The target was a putative bacterial mRNA interferase, YoeB, a member of a family of toxins that cut messenger RNA.

Target sequence: MKRERKRVAIFQPEFREDLRFWGKTERSAAIRVLDLIEAAMRDPLEGPGKPEPLRYLLAGCWSRRVTQEHRLVYRVTDEAIDFLQARYHY

The site included helix residues E14, F15 and D18 and strand residues S63, R71, V73, R75, D82, L84 and Q85. Loops supplied Q12, E52, L54, Y56, L57, L58 and the tail from R87 to Y90. The binder was a nanobody of 118 residues.

Starting design: QVQLQESGGGLVQAGGSLRLSCAASAAISSLGVVGWYRQAPGKERAAAAAALSNGYTYAADSVKGRFTISRDNAKNTVYLQMNSLKPEDTAVYYCAAAEGLSENPPYWGQGTQVTVSS

Predicted structure:
């Protein structure tokens, strides 16, 4: 574990609705999201799901793969990891 | 290919409001991120606001609480509601969008001028 500081997790309302969606429709994806949250809290920059830094409109955010098509999106600050999205809406 | 066209810019007094519109030529529901950049005179283009497909919205600190981005997927339109406008909000505003989250936005509008007089 490379973390030198303790962060809090913030779950945005839209993120919580994405997690509710997974819990109702595909339990394995919901569990995956929870596992990725735990991994991101341990190390926001490395670990499972092929973490990638986002750029441009989403600079400061990161993504990890939930499924082939869906991503976990979160923002990292010194104080918090702010979870924004857990699935695409189309 | 998605084409974007802004409208709604103009001259407004400080404290006023404008709503910018960005019409898309194809379904915006397929876009992972949409947003607005602005470029003030003598400055580099900067992101002002963005929206994720799940409805989460972000605004730059300088406009937080004053600007609100939204989508209307049925009309293929992205909006920027700008309230409590200040002279420093004077800029060319660009709509931008991408299918993916990690890409340089390939889709851009031509820009619309917003001028806020004191």
């Amino acid at each position: 574990m490379k973390r030198e500081r303790k962060r809090v997790a913030i779950f945005q309302p839209e993120f919580r609705e994405d997690l509710r969606f997974w819990g109702k429709t595909e339990r394995s994806a919901a569990i995956r999201v929870l596992d990725l949250i735990e991994a991101a809290m341990r190390d926001p920059l490395e670990g499972p799901g092929k973490p990638e830094p986002l750029r441009y409109l989403l600079a400061g955010c990161w993504s990890r793969r939930v499924t082939q098509e869906h991503r976990l999106v979160y923002r990292v600050t010194d104080e918090a990891i702010d979870f924004l999205q857990a699935r695409y809406h189309y | 290919q998605v084409q974007l066209q802004e409208s709604g810019g103009g001259l407004v007094q400080a404290g006023g409001s404008l709503r910018l519109s960005c019409a898309a030529s194809a379904a915006i529901s397929s876009l992972g991120v949409v947003g607005w950049y602005r470029q003030a005179p003598g400055k580099e283009r900067a992101a002002a606001a963005a929206a994720l497909s799940n409805g989460y919205t972000y605004a730059a600190d300088s406009v937080k609480g004053r600007f609100t981005i939204s989508r209307d997927n049925a009309k293929n339109t992205v909006y920027l509601q700008m309230n409590s406008l200040k002279p420093e909000d004077t800029a060319v505003y660009y709509c931008a969008a991408a299918e993916g989250l990690s890409e340089n936005p390939p889709y851009w509008g031509q820009g619309t001028q917003v001028t806020v007089s004191s």

Numbering runs sequentially along each chain and follows no antibody scheme. Every structure here was modelled, and every effect on binding came from calculation rather than experiment. Each round was compared with the working design, the best one found up to that point.

Round 1 made G35D in CDR1, where the glycine only grazed target L57. The edit was predicted to weaken binding greatly. The aspartate also barely reached L57. Binder Y58 gained contact with that leucine, but binder V33 lost target L57 and L58, and binder Y37 lost its hydrogen bond to the L57 backbone. A charged side chain probably fitted poorly beside this nonpolar patch.

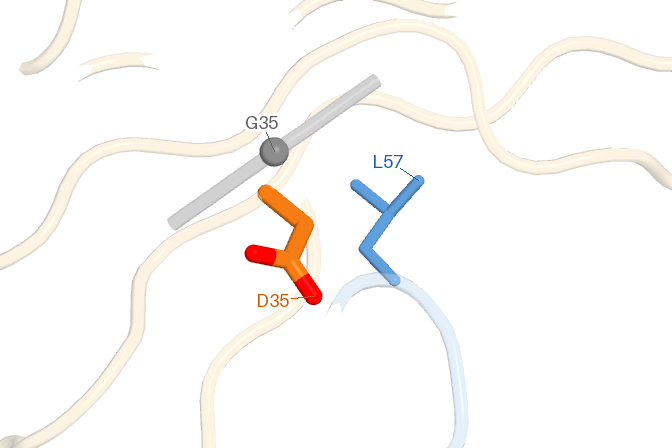
G35D beside target L57, with the old side chain in gray, the new one in orange and target residues in blue. Throughout, dashed lines are the polar contacts of just the one model drawn; the text follows the consensus of the predictions, so the two can differ.

Round 2 tried L52N in CDR2. The leucine had packed against target L58, L84 and Q85. The change was predicted to be very harmful. The asparagine merely brushed target L58, the pose shifted, and hydrogen bonds from binder Y37 and S53 to target L57 and Q85 disappeared. Asparagine resembles leucine in size, so the likely problem was a polar amide between the target's leucines.

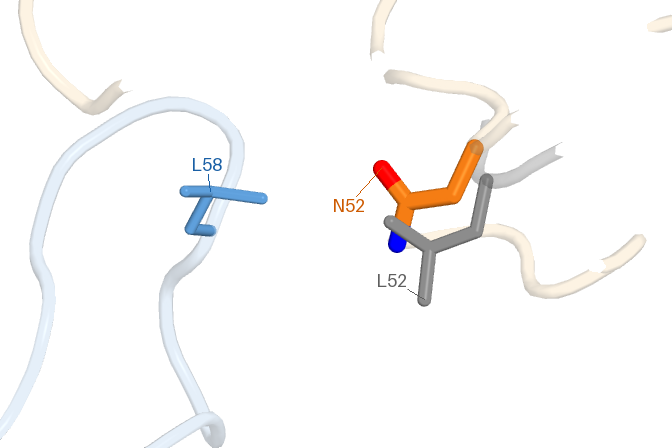
L52N near target L58, with the old binder laid onto the new pose.

Round 3 combined S29R/G32A in CDR1. The serine had lightly touched target H89 and Y90, and the glycine had no steady partner. Together the edits were predicted to strengthen binding, and both entered the working design. R29 lay against target Y90, A32 met target Y88, and binder L101 gained contact with target R71. Better coverage of the aromatic tail may explain the gain, though neither edit was tested alone.

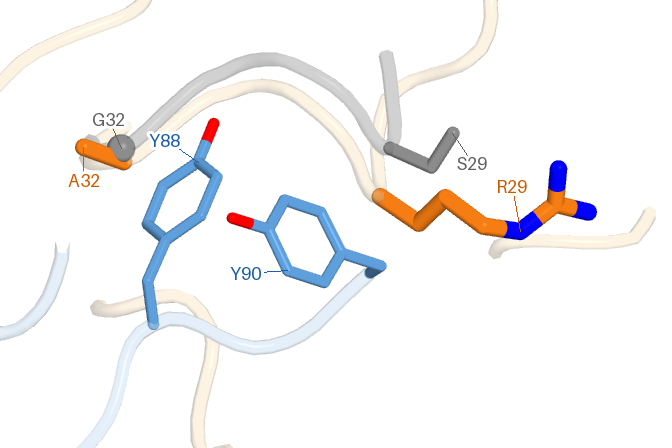
S29R/G32A with target Y88 and Y90.

In round 4, R29L replaced the arginine resting on target Y90. This was predicted to weaken binding sharply. The leucine found no lasting contact, and binder Y56 lost its hydrogen bond to target R75. Losing the contact with the tail probably contributed, although the more distant loss had no obvious explanation.

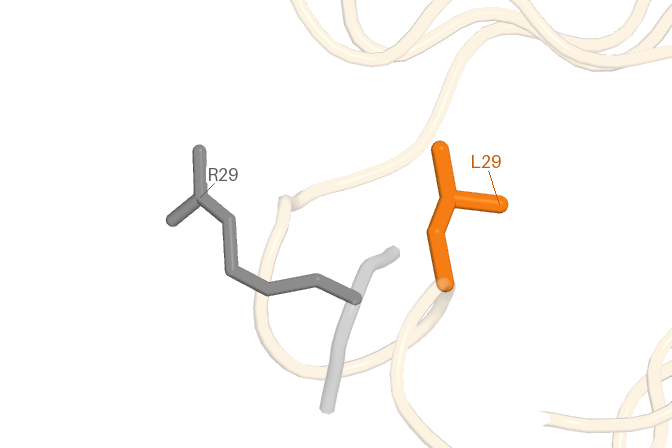
R29L, with the old binder laid onto the new pose and no target residue close enough to draw.

Round 5 made N54L in CDR2. The asparagine had hydrogen-bonded to target D18 and the L84 backbone, bonded through its own backbone to Q85, and packed against D18, Q85 and H89. The edit was predicted to be severely harmful. The leucine kept only a faint touch on target H89. Binder S53 lost its bond to the H89 backbone, and binder K64 came near the like-charged target R75. A hydrocarbon side chain cannot replace an amide's hydrogen bonds, which probably accounted for much of the damage.

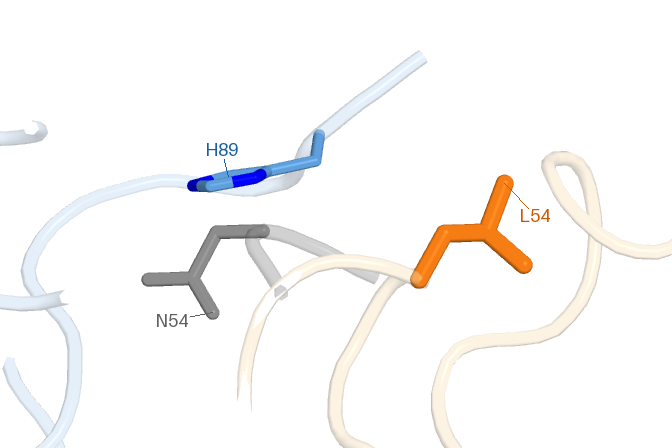
N54L near target H89, with the old binder laid onto the new pose.

Round 6 tested L52R, again replacing the leucine that sat against target L58, L84 and Q85. Binding was predicted to weaken substantially. The arginine touched target L58 and hydrogen-bonded to the backbone of L57 and A59, but the pose moved and binder S53 lost bonds to target Q85 and H89. The new hydrogen bonds apparently could not make up for displacing a well-fitted nonpolar group.

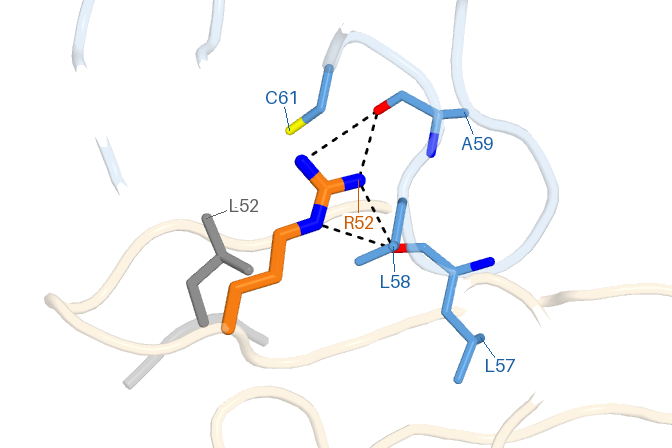
L52R among target L57, L58, A59 and C61, with the old binder laid onto the new pose.

Round 7 introduced S53H in CDR2. The serine had packed on target H89 and formed hydrogen bonds with Q85 and the H89 backbone. The swap was predicted to be harmless but no improvement, so serine stayed. The histidine retained the bond from its own backbone to target Q85 and leaned on Y88. Ring packing may have offset the hydrogen bonds it gave up.

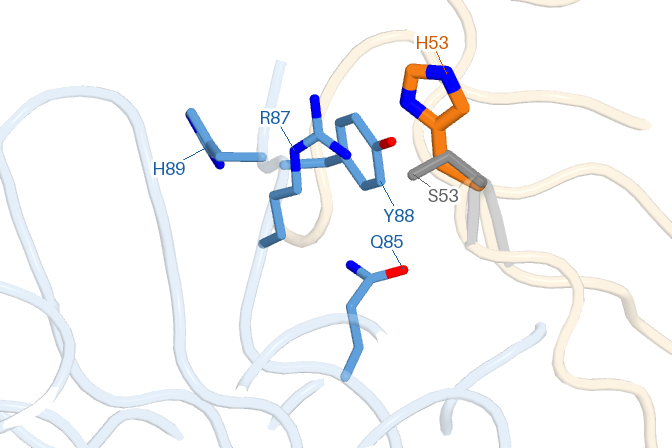
S53H with target Q85, R87, Y88 and H89.

In round 8, L52Q put glutamine in place of the leucine contacting target L58, L84 and Q85. It was predicted to be harmful, though less so than asparagine or arginine. The glutamine only skimmed target L58, C61 and L84, the pose shifted, and binder Y37 and S53 again lost hydrogen bonds. Every polar replacement had now moved the binder, suggesting that nonpolar packing here held the surrounding contacts in register.

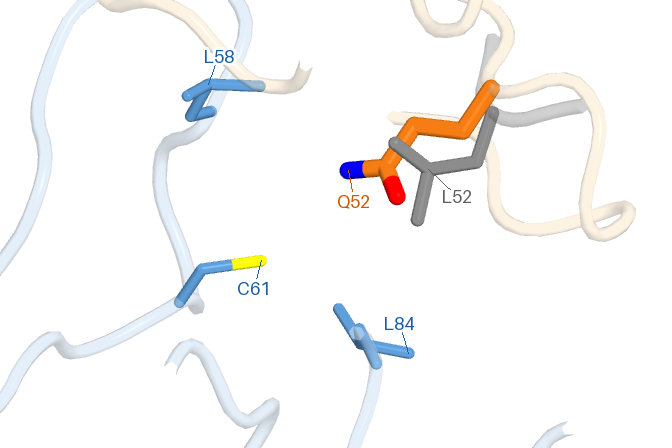
L52Q near target L58, C61 and L84, with the old binder laid onto the new pose.

Round 9 paired G35K/Y58L. The glycine had barely reached target L57, while the CDR2 tyrosine had hydrogen-bonded to that residue's backbone. The pair was predicted to weaken binding greatly. The lysine made no steady contact, and the new leucine packed against target L58. As with G35D, binder V33 lost target L57 and L58, and binder Y37 lost its backbone partner. That repetition hinted at crowding or unwelcome charge at position 35, but the two edits could not be separated.

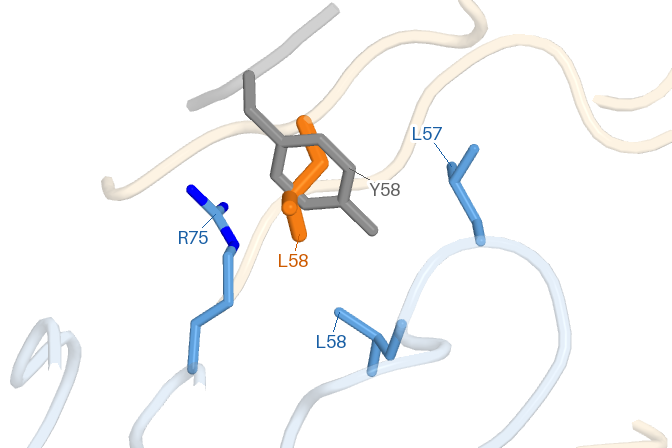
Y58L with target L57, L58 and R75.

Round 10 made Y56E in the binder's CDR2. This tyrosine had lain across target Q12, E14 and L84 and hydrogen-bonded to R75. The edit was predicted to be very harmful. No reliable pose emerged, so the glutamate's contacts were unknown. Plausibly, removing the broad ring and bringing a negative charge near target E14 and D82 outweighed any attraction to R75.

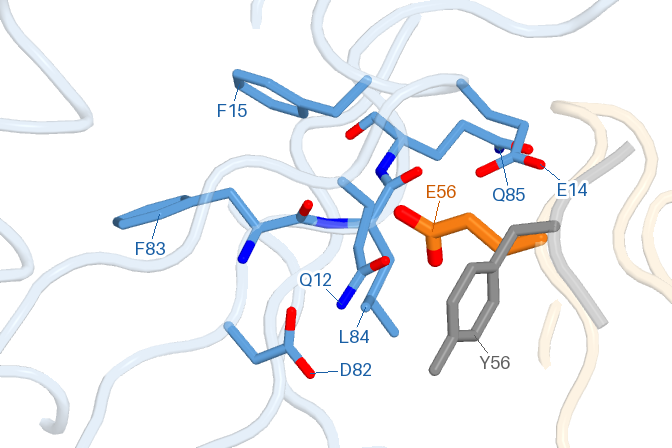
Y56E laid onto the earlier design's pose, near target Q12, E14, D82 and L84.

Round 11 tried S30A at a CDR1 position with no stable target contact. It was predicted to leave binding about the same and was not kept. The alanine's backbone formed a hydrogen bond to target Y88, but neither small side chain seemed to contribute much.

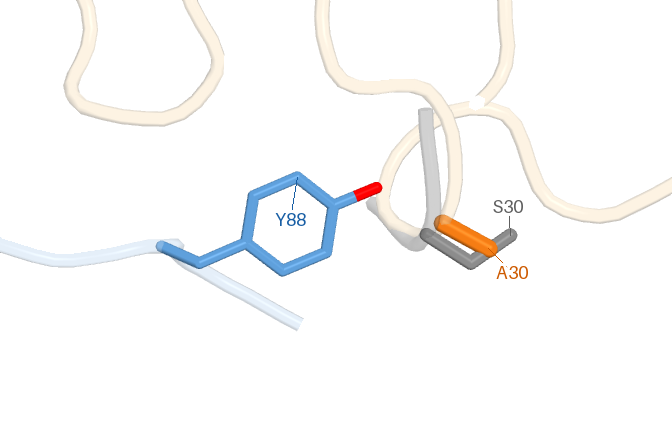
S30A beside target Y88.

Round 12 combined E103D/N104R in CDR3. The glutamate had grazed target Y56, and the asparagine had packed against it. The pair was predicted to be harmless without helping, and the working design stayed as it was. The aspartate likewise grazed target Y56 and the arginine packed on it, so the contacts changed little.

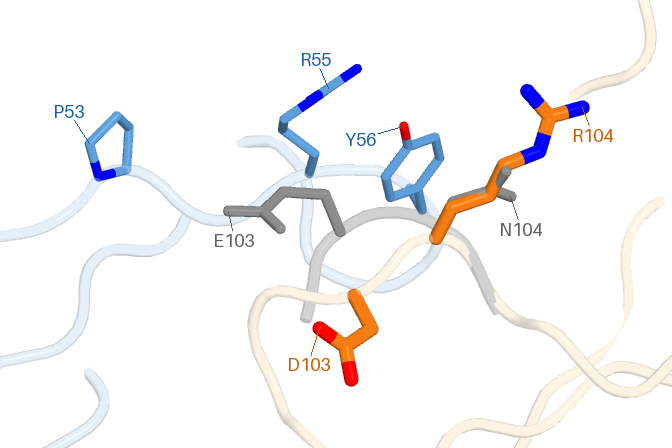
E103D/N104R near target P53, R55 and Y56.

Round 13 took E103D alone, shortening the side chain that lightly touched target Y56. This was predicted to be helpful and was carried forward. The aspartate had no steady contact, although binder Y37 now packed against target Y56. The benefit may have been indirect, through the shape of CDR3. Comparison with round 12 suggested that N104R had cancelled it.

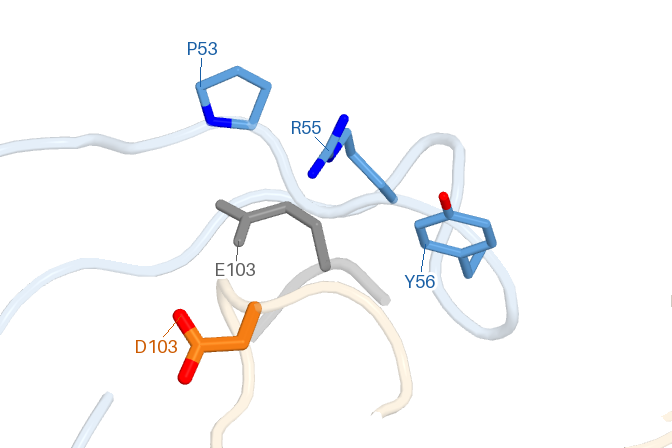
E103D near target P53, R55 and Y56.

Round 14 made P105E in CDR3, where the proline rested against target Y56. Binding was predicted to strengthen, and the edit joined the working design. The glutamate packed on the same tyrosine, so the contacts did not explain the gain. Removing proline's backbone constraint might have let the loop settle more comfortably.

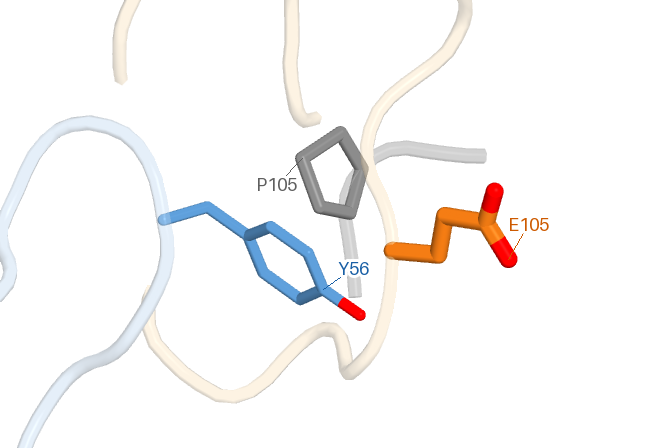
P105E beside target Y56.

In round 15, V33L enlarged a CDR1 side chain that packed against target L57 and L58. The edit was predicted to be harmful. The leucine kept both partners, but binder L101 lost target L54, and binder S102 lost a hydrogen bond to target E52. The extra bulk probably nudged CDR3 out of place.

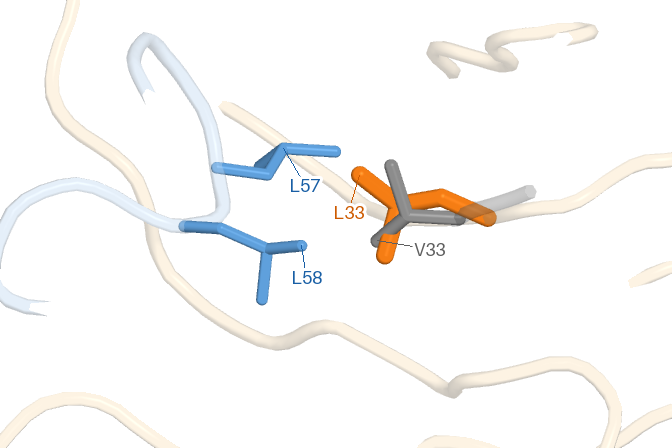
V33L with target L57 and L58.

Round 16 paired R29K/L101I. The arginine had packed on target Y90, and the CDR3 leucine on target L54, R71 and Y88. The combination was predicted to have little effect on binding and was not adopted. The lysine only brushed target H89, while the isoleucine contacted target L54 and V73. Binder Y37 gained a hydrogen bond to the backbone of target Y56. These conservative edits seemed to trade contacts roughly evenly.

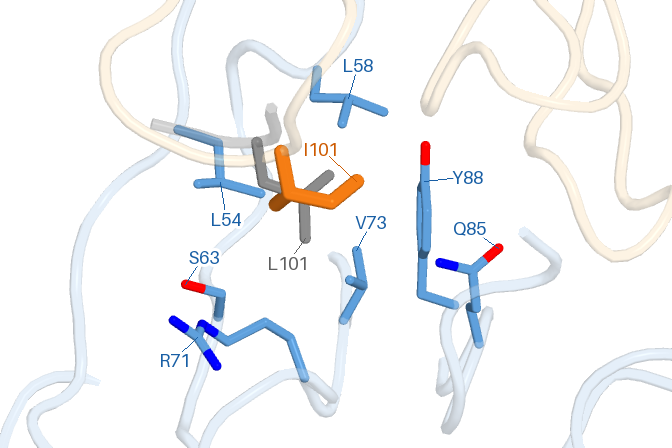
L101I among target L54, R71, V73 and Y88.

Round 17 combined R29I/N104M. The arginine had rested on target Y90, while the asparagine by now barely touched target Y56. The pair was predicted to be harmless, with no clear gain, and was left out. The isoleucine packed against target H89 and Y90, the methionine against target L54, R55 and L58, and binder E105 hydrogen-bonded to target Y56. However, binder S53 and N54 lost their backbone bonds to target Q85, and binder S102 lost its bond to target E52. Added packing may have balanced those losses. At least in this pairing, position 29 did not need a positive charge.

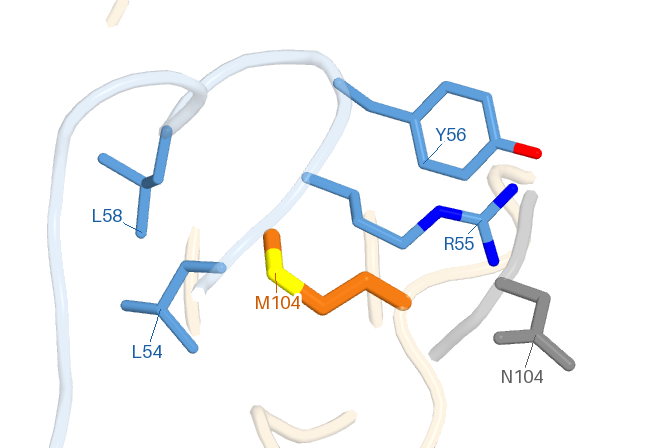
N104M with target L54, R55, Y56 and L58.

The best design overall was the one reached in round 14, carrying S29R/G32A/E103D/P105E. It was predicted to bind far more strongly than the starting design, and its interface was modelled with confidence.

Final design: QVQLQESGGGLVQAGGSLRLSCAASAAIRSLAVVGWYRQAPGKERAAAAAALSNGYTYAADSVKGRFTISRDNAKNTVYLQMNSLKPEDTAVYYCAAAEGLSDNEPYWGQGTQVTVSS

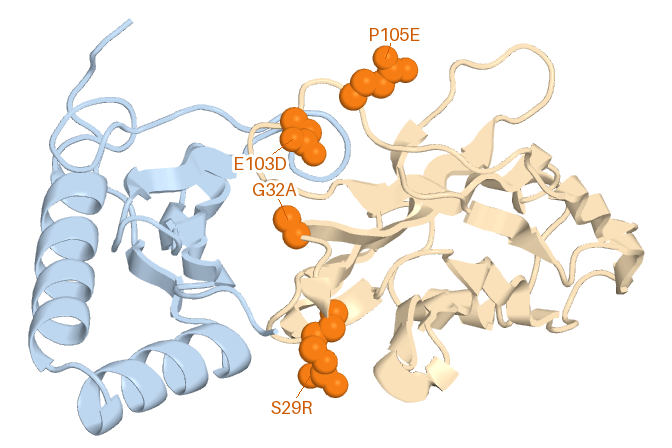
The final complex, with the target in pale blue, the binder in pale orange and side chains that differ from the start as orange spheres.

For this target, the predictions favored an intact CDR2 core. That meant nonpolar leucine at binder position 52 against target L58 and L84, asparagine at 54 bonding to target D18 and the L84 backbone, and tyrosine at 56 spanning target Q12, E14 and L84 while bonding to R75. Position 53 accepted serine or histidine, both of which kept a backbone bond to target Q85.

Around target L57 and L58, the preferred arrangement was a compact valine at binder position 33 and glycine at 35, with binder Y37 and Y58 bonding to the L57 backbone. Toward the target's tail, arginine at 29 together with alanine at 32 was favored. In CDR3, a branched nonpolar residue at 101 covered target L54, and aspartate at 103 and glutamate at 105 were predicted to help, for reasons that remained uncertain.

The predictions argued against polar or charged residues at binder position 52, leucine at 29, 33 or 54, glutamate at 56, and aspartate or probably lysine at 35. They gave little reward for a new contact that came at the cost of the existing packing and hydrogen bonds around target L57 and Q85.